User: The target is phage antitermination protein Q from Noviherbaspirillum: MIEWVHVRLERWGEWASGRQRIGGCGISSAYQLVHARSTATPDPLAHGEEMEIDAALAAIKLRRPQLYDVAYARYVQCLSNLTIAGRTHCHVDTVYNRLNALHKLIDKHITERRARAVRRAA

The starting nanobody, numbered sequentially along its chain, is: QVQLVETGGGLVQAGGSLRLSCATSGFDISYYSVGWYRQAPGKERELVASISSEGGTKYADSVKGRFTISRDNAKNTISLEMNSLKPDDTAVYYCNIIGLLGRGFDNWGQGTQVTVSS

Predicted structure:
């Protein structure tokens, strides 16, 4: 489990699904609404981080659809790993392994993309 | 700073042609599906054409065969060539990226007005 990837995936799920929650699948949308209104300044990178995750997931969906399916279930549908295991008729350890593989692939995609951007700016 | 700037709109007679351009900055469009949307007065914004990161294109039935979307990843630009224009094509045209669940940037550009007279 890669923490910064997990945080970005939770933000992606909130943004992509239109949920108004902060901090992931369990956080009240009331906090998000108050914070958004009280801190509303121009954000020139609005949703740029979510878009990076979305692009990585699009590539993963093409080549590794089972990992995308777990991402959708966990971060868009907000299902627990145990519920995902039950619905897909696999052991919960298989779900953990898929989430871990997903996190590693996203880390690789974004890290490689950012390294390429630095080389081009040099 | 993410920006999308639409240009190339104008007033043309029915049957005419226009080429719209979308200049993007603050991100690398080569990783994204991108699209052109339009919004006519009193209607919702609708997707007109899209092009994937791998070059696959899709079109709304109302514009199929008349419009051509293209991308130039090196210039961070997206184009829409519009031929055989009809009065029903009159709208403000916008570009955006297209996420997996259909969502793009919340900060739309100003758009570019296309007006087709009969």
């Amino acid at each position: 489990m890669i923490e910064w990837v997990h945080v970005r995936l939770e933000r992606w799920g909130e943004w992509a699904s239109g949920r108004q929650r902060i901090g992931g699948c369990g956080i009240s949308s009331a906090y998000q609404l108050v914070h958004a209104r009280s801190t509303a300044t121009p954000d020139p990178l609005a949703h740029g981080e979510e878009m990076e995750i979305d692009a990585a997931l699009a590539a993963i969906k093409l080549r590794r659809p089972q990992l995308y399916d777990v991402a959708y279930a966990r971060y868009v549908q907000c299902l627990s790993n145990l519920t995902i295991a039950g619905r897909t008729h696999c052991h919960v350890d298989t779900v953990y392994n898929r989430l871990n593989a997903l996190h590693k692939l996203i880390d690789k995609h974004i890290t490689e993309r950012r390294a390429r951007a630095v080389r081009r700016a040099a | 700073q993410v920006q999308l700037v639409e240009t190339g709109g104008g007033l043309v007679q029915a049957g005419g042609s226009l080429r719209l351009s979308c200049a993007t900055s603050g991100f690398d469009i080569s990783y994204y599906s991108v699209g052109w949307y339009r919004q006519a007065p009193g209607k919702e914004r609708e997707l007109v054409a899209s092009i994937s990161s791998e070059g696959g294109t899709k079109y709304a039935d109302s514009v199929k065969g008349r419009f051509t979307i293209s991308r130039d990843n090196a210039k961070n630009t997206i184009s829409l060539e519009m031929n055989s224009l009809k009065p029903d094509d009159t709208a403000v045209y916008y570009c955006n990226i297209i996420g997996l669940l259909g969502r793009g940037f919340d900060n739309w550009g100003q758009g570019t007005q296309v007006t087709v007279s009969s």

Expert: All structures and binding outcomes here are predictions from modelled complexes, not measurements.

User: What happens to affinity when the binder gets Asp28→Thr + Leu101→Phe?

Expert: Predicted affinity falls sharply, and no reliable pose emerges. Threonine cannot form the salt bridge from Asp28, in CDR1, to the target's Arg120. Phenylalanine may crowd the site where CDR3's Leu101 meets the target's Ala16, Tyr72 and Val76.

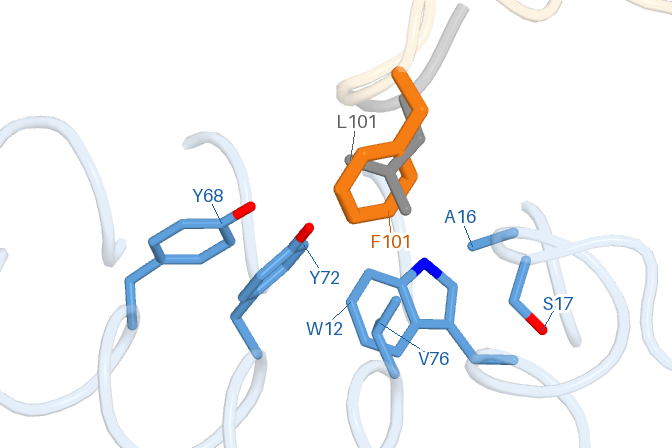
Leu101→Phe near the target's Ala16, Tyr72 and Val76, with the old side chain gray, the new orange and target residues blue. Dashes in these pictures mark polar contacts in a single prediction; a bond that most other predictions lack is treated as absent in the text.

User: Does Tyr31→Leu + Phe105→Tyr help or hurt?

Expert: It is predicted to hurt, and the pose is uncertain. In CDR1, Tyr31 lies against the target's Arg113 and Arg116, giving the latter a hydrogen bond that leucine's side chain cannot. In CDR3, Phe105 rests on the target's Met51, which may not welcome an added hydroxyl.

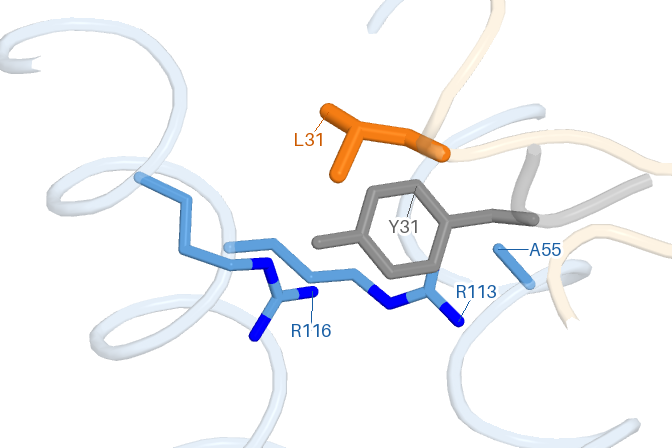
Tyr31→Leu beside the target's Arg113 and Arg116.

User: Does Arg103→Lys + Asp106→Glu weaken or strengthen the grip?

Expert: It greatly strengthens the predicted grip, so this mutant becomes the parent. Both positions are in CDR3. Lys103 loses arginine's hydrogen bond to the target's Trp15 backbone but touches Ala16 as well as Trp15. Glu106 keeps aspartate's hydrogen bond to the target's His47. These modest changes hardly explain the gain.

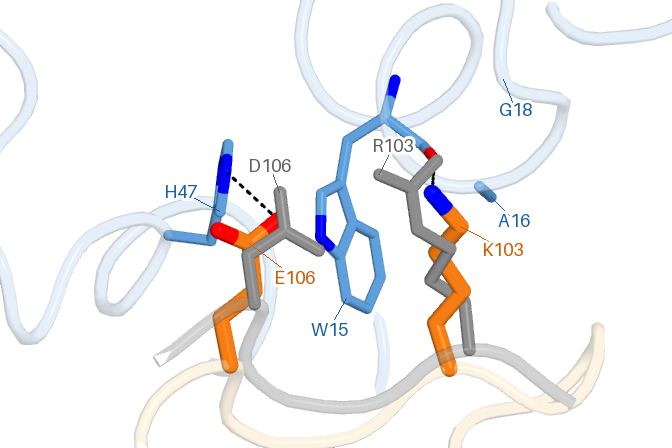
Arg103→Lys + Asp106→Glu with the target's Trp15, Ala16 and His47.

User: After Tyr31→Asn + Gly104→Ile, does binding go down?

Expert: Yes, predicted binding drops steeply. The parent's Tyr31 contacts the target's His109, Arg113 and Arg116, whereas the shorter asparagine only grazes Arg113. In CDR3, Ile104 finds no lasting contact where glycine brushed the target's Trp15 and Met51. The pose shifts: Phe105 reaches Trp15, but Asp28 loses its salt bridge and Tyr32 leaves Arg113.

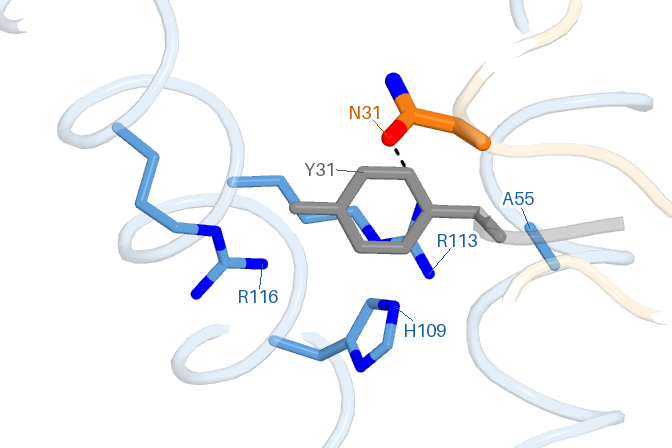
Tyr31→Asn near the target's His109, Arg113 and Arg116.

User: How does affinity respond to Gly99→Leu + Gly104→Asn?

Expert: Predicted affinity rises, making this the new parent. In CDR3, Gly99 scarcely reached the target's Asp54; leucine rests against both Asp54 and Trp15, plausibly burying more nonpolar surface. Asn104 has no stable contact, though it could shape the loop. Leu100 and Leu101 gain the target's Trp12, and Tyr32 hydrogen-bonds to its Met51 backbone, while Ile97 loosens from Met51 and Glu106 from His47.

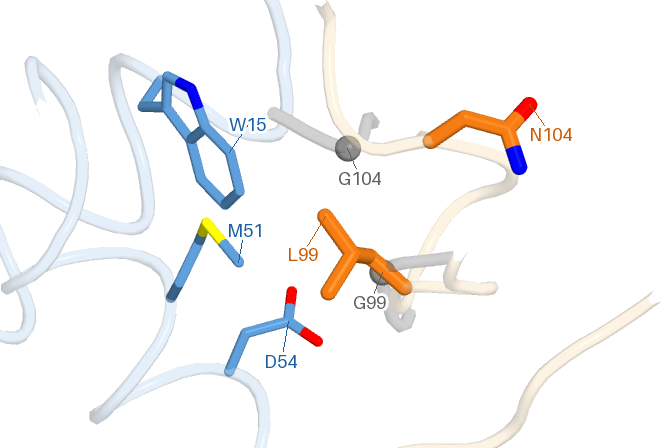
Gly99→Leu + Gly104→Asn with the target's Trp15, Met51 and Asp54.

User: Is Tyr32→Met + Glu106→Ala a help or a hindrance?

Expert: A major hindrance, as predicted. CDR1's Tyr32 sits against the target's Met51, Ala55 and Arg113, hydrogen-bonding to Arg113 and the Met51 backbone. Methionine, without ring or hydroxyl, keeps only Ala55. Position 106 is marginal before and after, so losing tyrosine is the likelier cause.

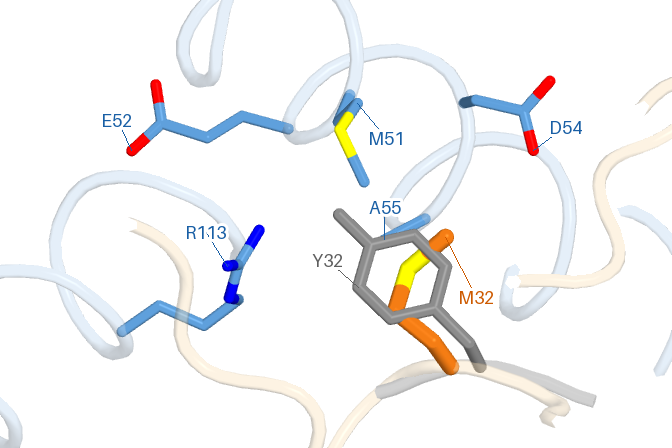
Tyr32→Met among the target's Met51, Ala55 and Arg113.

User: Is the grip weaker or stronger with Tyr31→Val + Phe105→Ile?

Expert: Much weaker in the prediction. Val31 touches the target's Ala55 instead of His109, Arg113 and Arg116. Ile105 sits more firmly on the target's Met51 than phenylalanine did, but Tyr32 loses Arg113 and Leu101 loses Trp12.

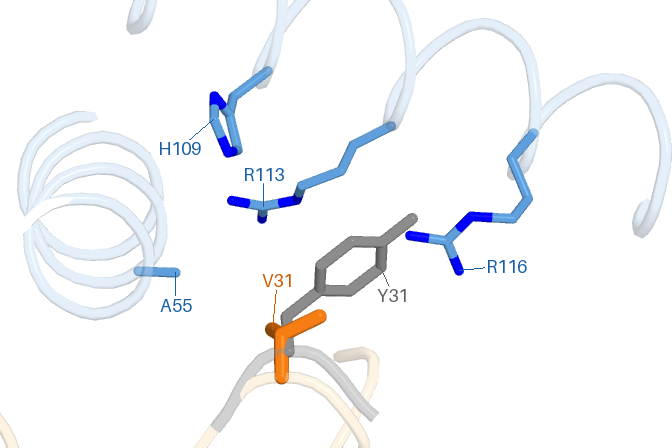
Tyr31→Val with the target's Ala55, His109, Arg113 and Arg116.

User: Does binding drop with Tyr32→Asn + Leu101→Phe?

Expert: Yes, it is expected to drop heavily, with no dependable pose. Asparagine is probably too short to span the target's Met51 and Arg113 as tyrosine does. Phenylalanine may again fit poorly in leucine's hydrophobic site, which now includes the target's Trp12.

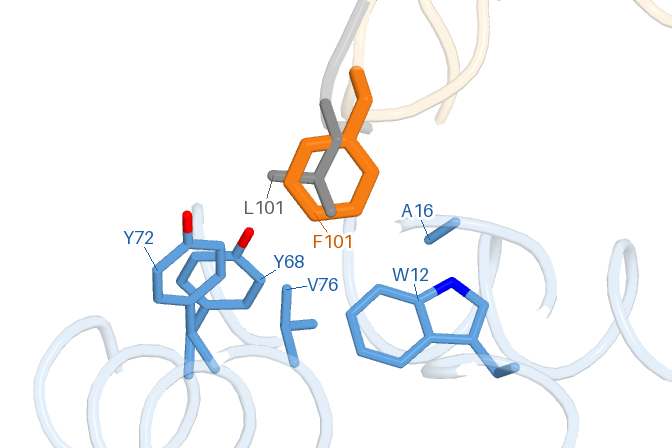
Leu101→Phe among the target's Trp12, Ala16, Tyr72 and Val76.

User: What do Asp28→Ser + Leu100→Ile do to affinity?

Expert: Computed affinity falls a long way. The parent's Asp28 pairs with the target's Arg116 and Arg120; neutral serine just skims Arg113. In CDR3, Ile100 retains leucine's contacts with the target's Trp12, Asp54, Leu57, Ala58 and Tyr68, and adds Lys61, while Lys103 stops resting on Trp15. The lost charge seems the clearer liability.

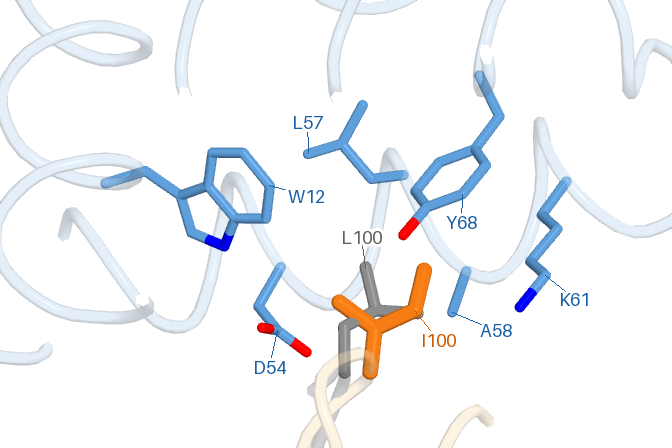
Leu100→Ile among the target's Trp12, Asp54, Leu57, Ala58, Lys61 and Tyr68.

User: Would Leu100→Met + Lys103→Thr help or hurt?

Expert: It hurts the prediction badly, leaving the pose unresolved. Flexible methionine may fill Leu100's pocket less snugly. Threonine probably lacks the reach of Lys103, which in this parent touches the target's Trp15 and Ala16 and hydrogen-bonds to the Trp15 backbone.

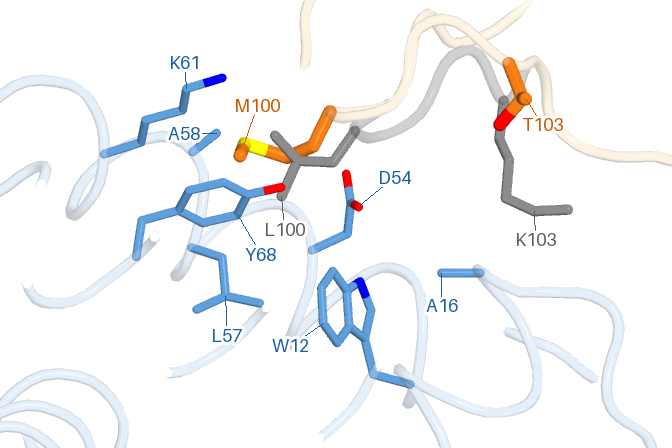
Leu100→Met + Lys103→Thr near the target's Trp12, Ala16, Leu57 and Tyr68.

User: Do Tyr31→Gln + Ile97→Leu loosen or tighten the grip?

Expert: They loosen the modelled grip considerably. Gln31 touches the target's Ala55 and hydrogen-bonds to Arg113, but gives up His109 and Arg116. Tyr32 loses Arg113, perhaps through competition with glutamine. CDR3's position 97 only brushes the target's Met51 either way.

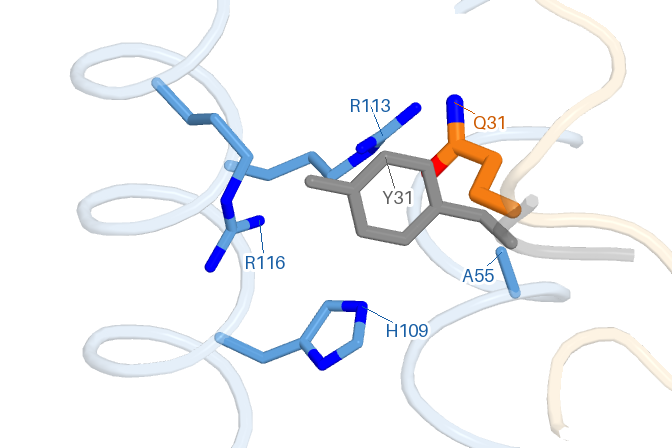
Tyr31→Gln with the target's Ala55, His109, Arg113 and Arg116.

User: Is binding lower after Asp28→Gln + Phe105→Ala?

Expert: Yes, far lower by prediction, without a trustworthy pose. Uncharged glutamine cannot form aspartate's salt bridges. Phe105 only grazes the target's Pro44 and Met51, though its ring might support the binder's own loop.

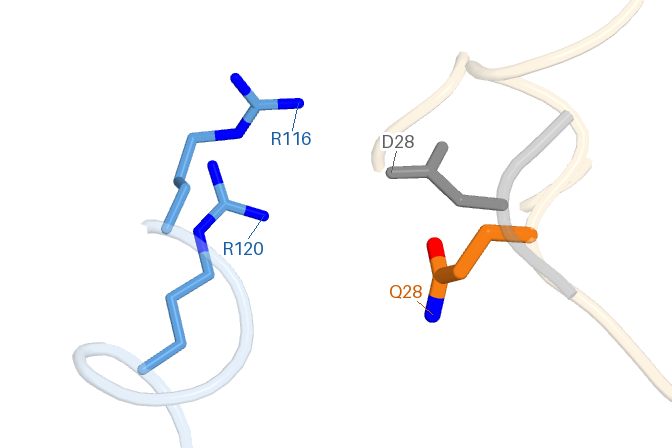
Asp28→Gln beside the target's Arg116 and Arg120.

User: Where does affinity go with Ser30→Lys + Leu99→Ala?

Expert: Predicted affinity plunges, and the binder's placement is unclear. CDR1's Ser30 hydrogen-bonds to the target's Arg116, which would likely repel lysine. Alanine removes most of the side chain that Leu99 lays against the target's Trp15 and Asp54.

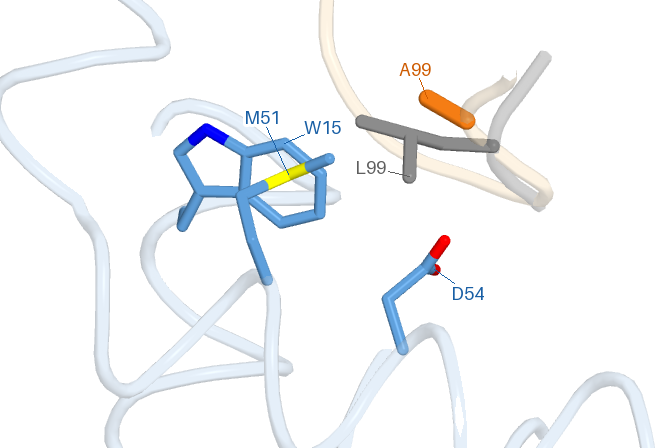
Leu99→Ala near the target's Trp15, Met51 and Asp54.

User: Do Asp28→Glu + Leu100→Phe help or harm binding?

Expert: They are predicted to harm it greatly, with no settled pose. Glutamate keeps the charge, but its extra length may misalign the salt bridges. Alternatively, phenylalanine may overfill Leu100's pocket.

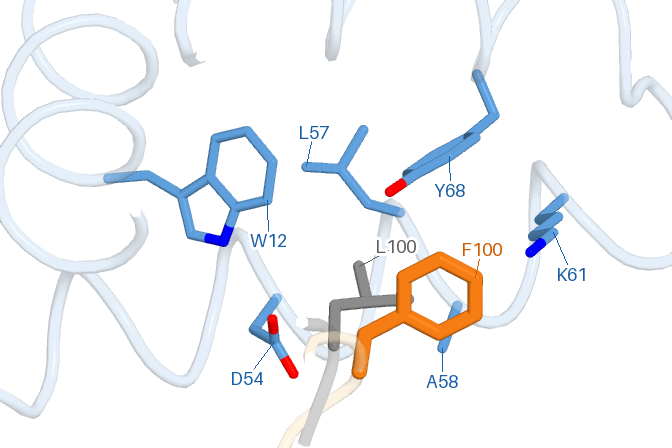
Leu100→Phe among the target's Trp12, Leu57, Ala58 and Tyr68.

User: Do Tyr32→Trp + Leu99→Val weaken or strengthen the hold?

Expert: They markedly weaken the predicted hold, and the pose is doubtful. Tryptophan is bulkier and lacks tyrosine's hydroxyl, while the shorter valine may fall short of the target's Trp15.

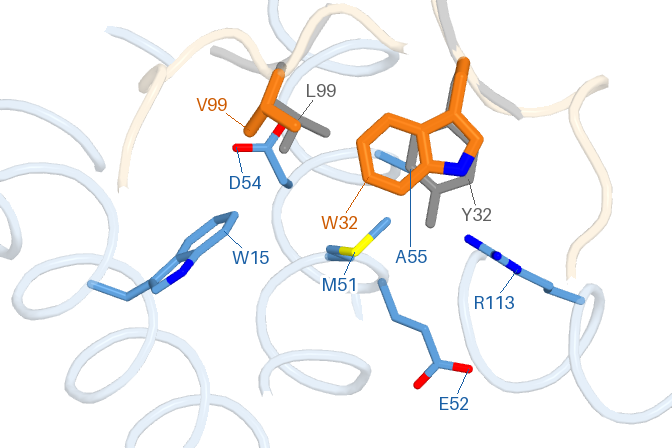
Tyr32→Trp + Leu99→Val laid onto the parent's pose, near the target's Trp15, Met51, Asp54 and Arg113.

User: With Tyr31→Leu + Tyr32→Trp, does binding decline?

Expert: Yes, computed binding declines sharply. Leu31 touches the target's Arg113 and Ala117, with a backbone hydrogen bond to Arg113, but loses His109 and Arg116. Trp32 keeps only packing against the target's Met51. New contacts from the binder's Val2, Ser30 and Leu99 apparently cannot compensate.

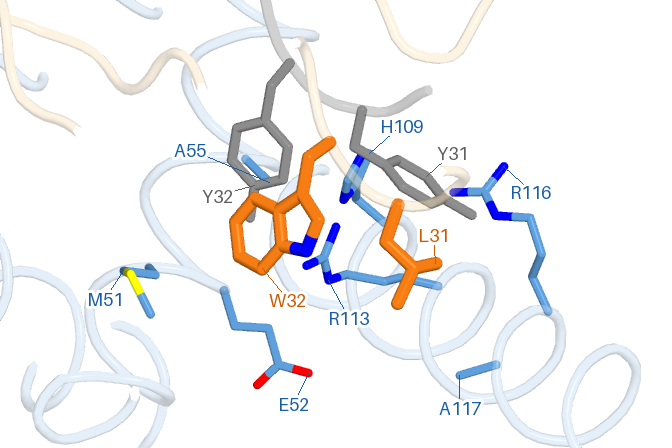
Tyr31→Leu + Tyr32→Trp with the target's Met51, Arg113, Arg116 and Ala117.

User: Which design is best overall, and what does this target want?

Expert: The best carries Gly99→Leu + Arg103→Lys + Gly104→Asn + Asp106→Glu. It is predicted to bind far better than the start, with a confidently modelled interface: QVQLVETGGGLVQAGGSLRLSCATSGFDISYYSVGWYRQAPGKERELVASISSEGGTKYADSVKGRFTISRDNAKNTISLEMNSLKPDDTAVYYCNIILLLGKNFENWGQGTQVTVSS

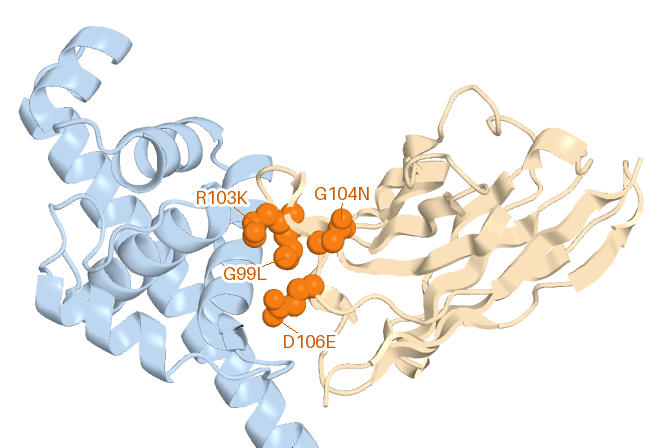
The final complex, with the target pale blue, the binder pale orange and side chains that differ from the start as orange spheres.

Mutations always come in pairs here, so individual preferences are inferences. In CDR1, the predictions favor acidic Asp28 and small, polar Ser30 facing the target's arginines at 116 and 120. They also favor tyrosines at 31 and 32, whose rings and hydroxyls suit the surface spanning the target's Met51, His109, Arg113 and Arg116.

In CDR3, they favor three leucines: Leu99 against the target's Trp15, Leu100 beside its Trp12, Leu57 and Tyr68, and Leu101 against its Ala16, Tyr72 and Val76. Long, basic Lys103 suits the target's Trp15 and its backbone. Asn104 and Glu106 arrive in improved mutants but end up with little direct contact.

The predictions argue against neutralizing Asp28, placing positive charge at 30, replacing either tyrosine, shortening Leu99 or Lys103, and putting aromatic bulk at 100 or 101.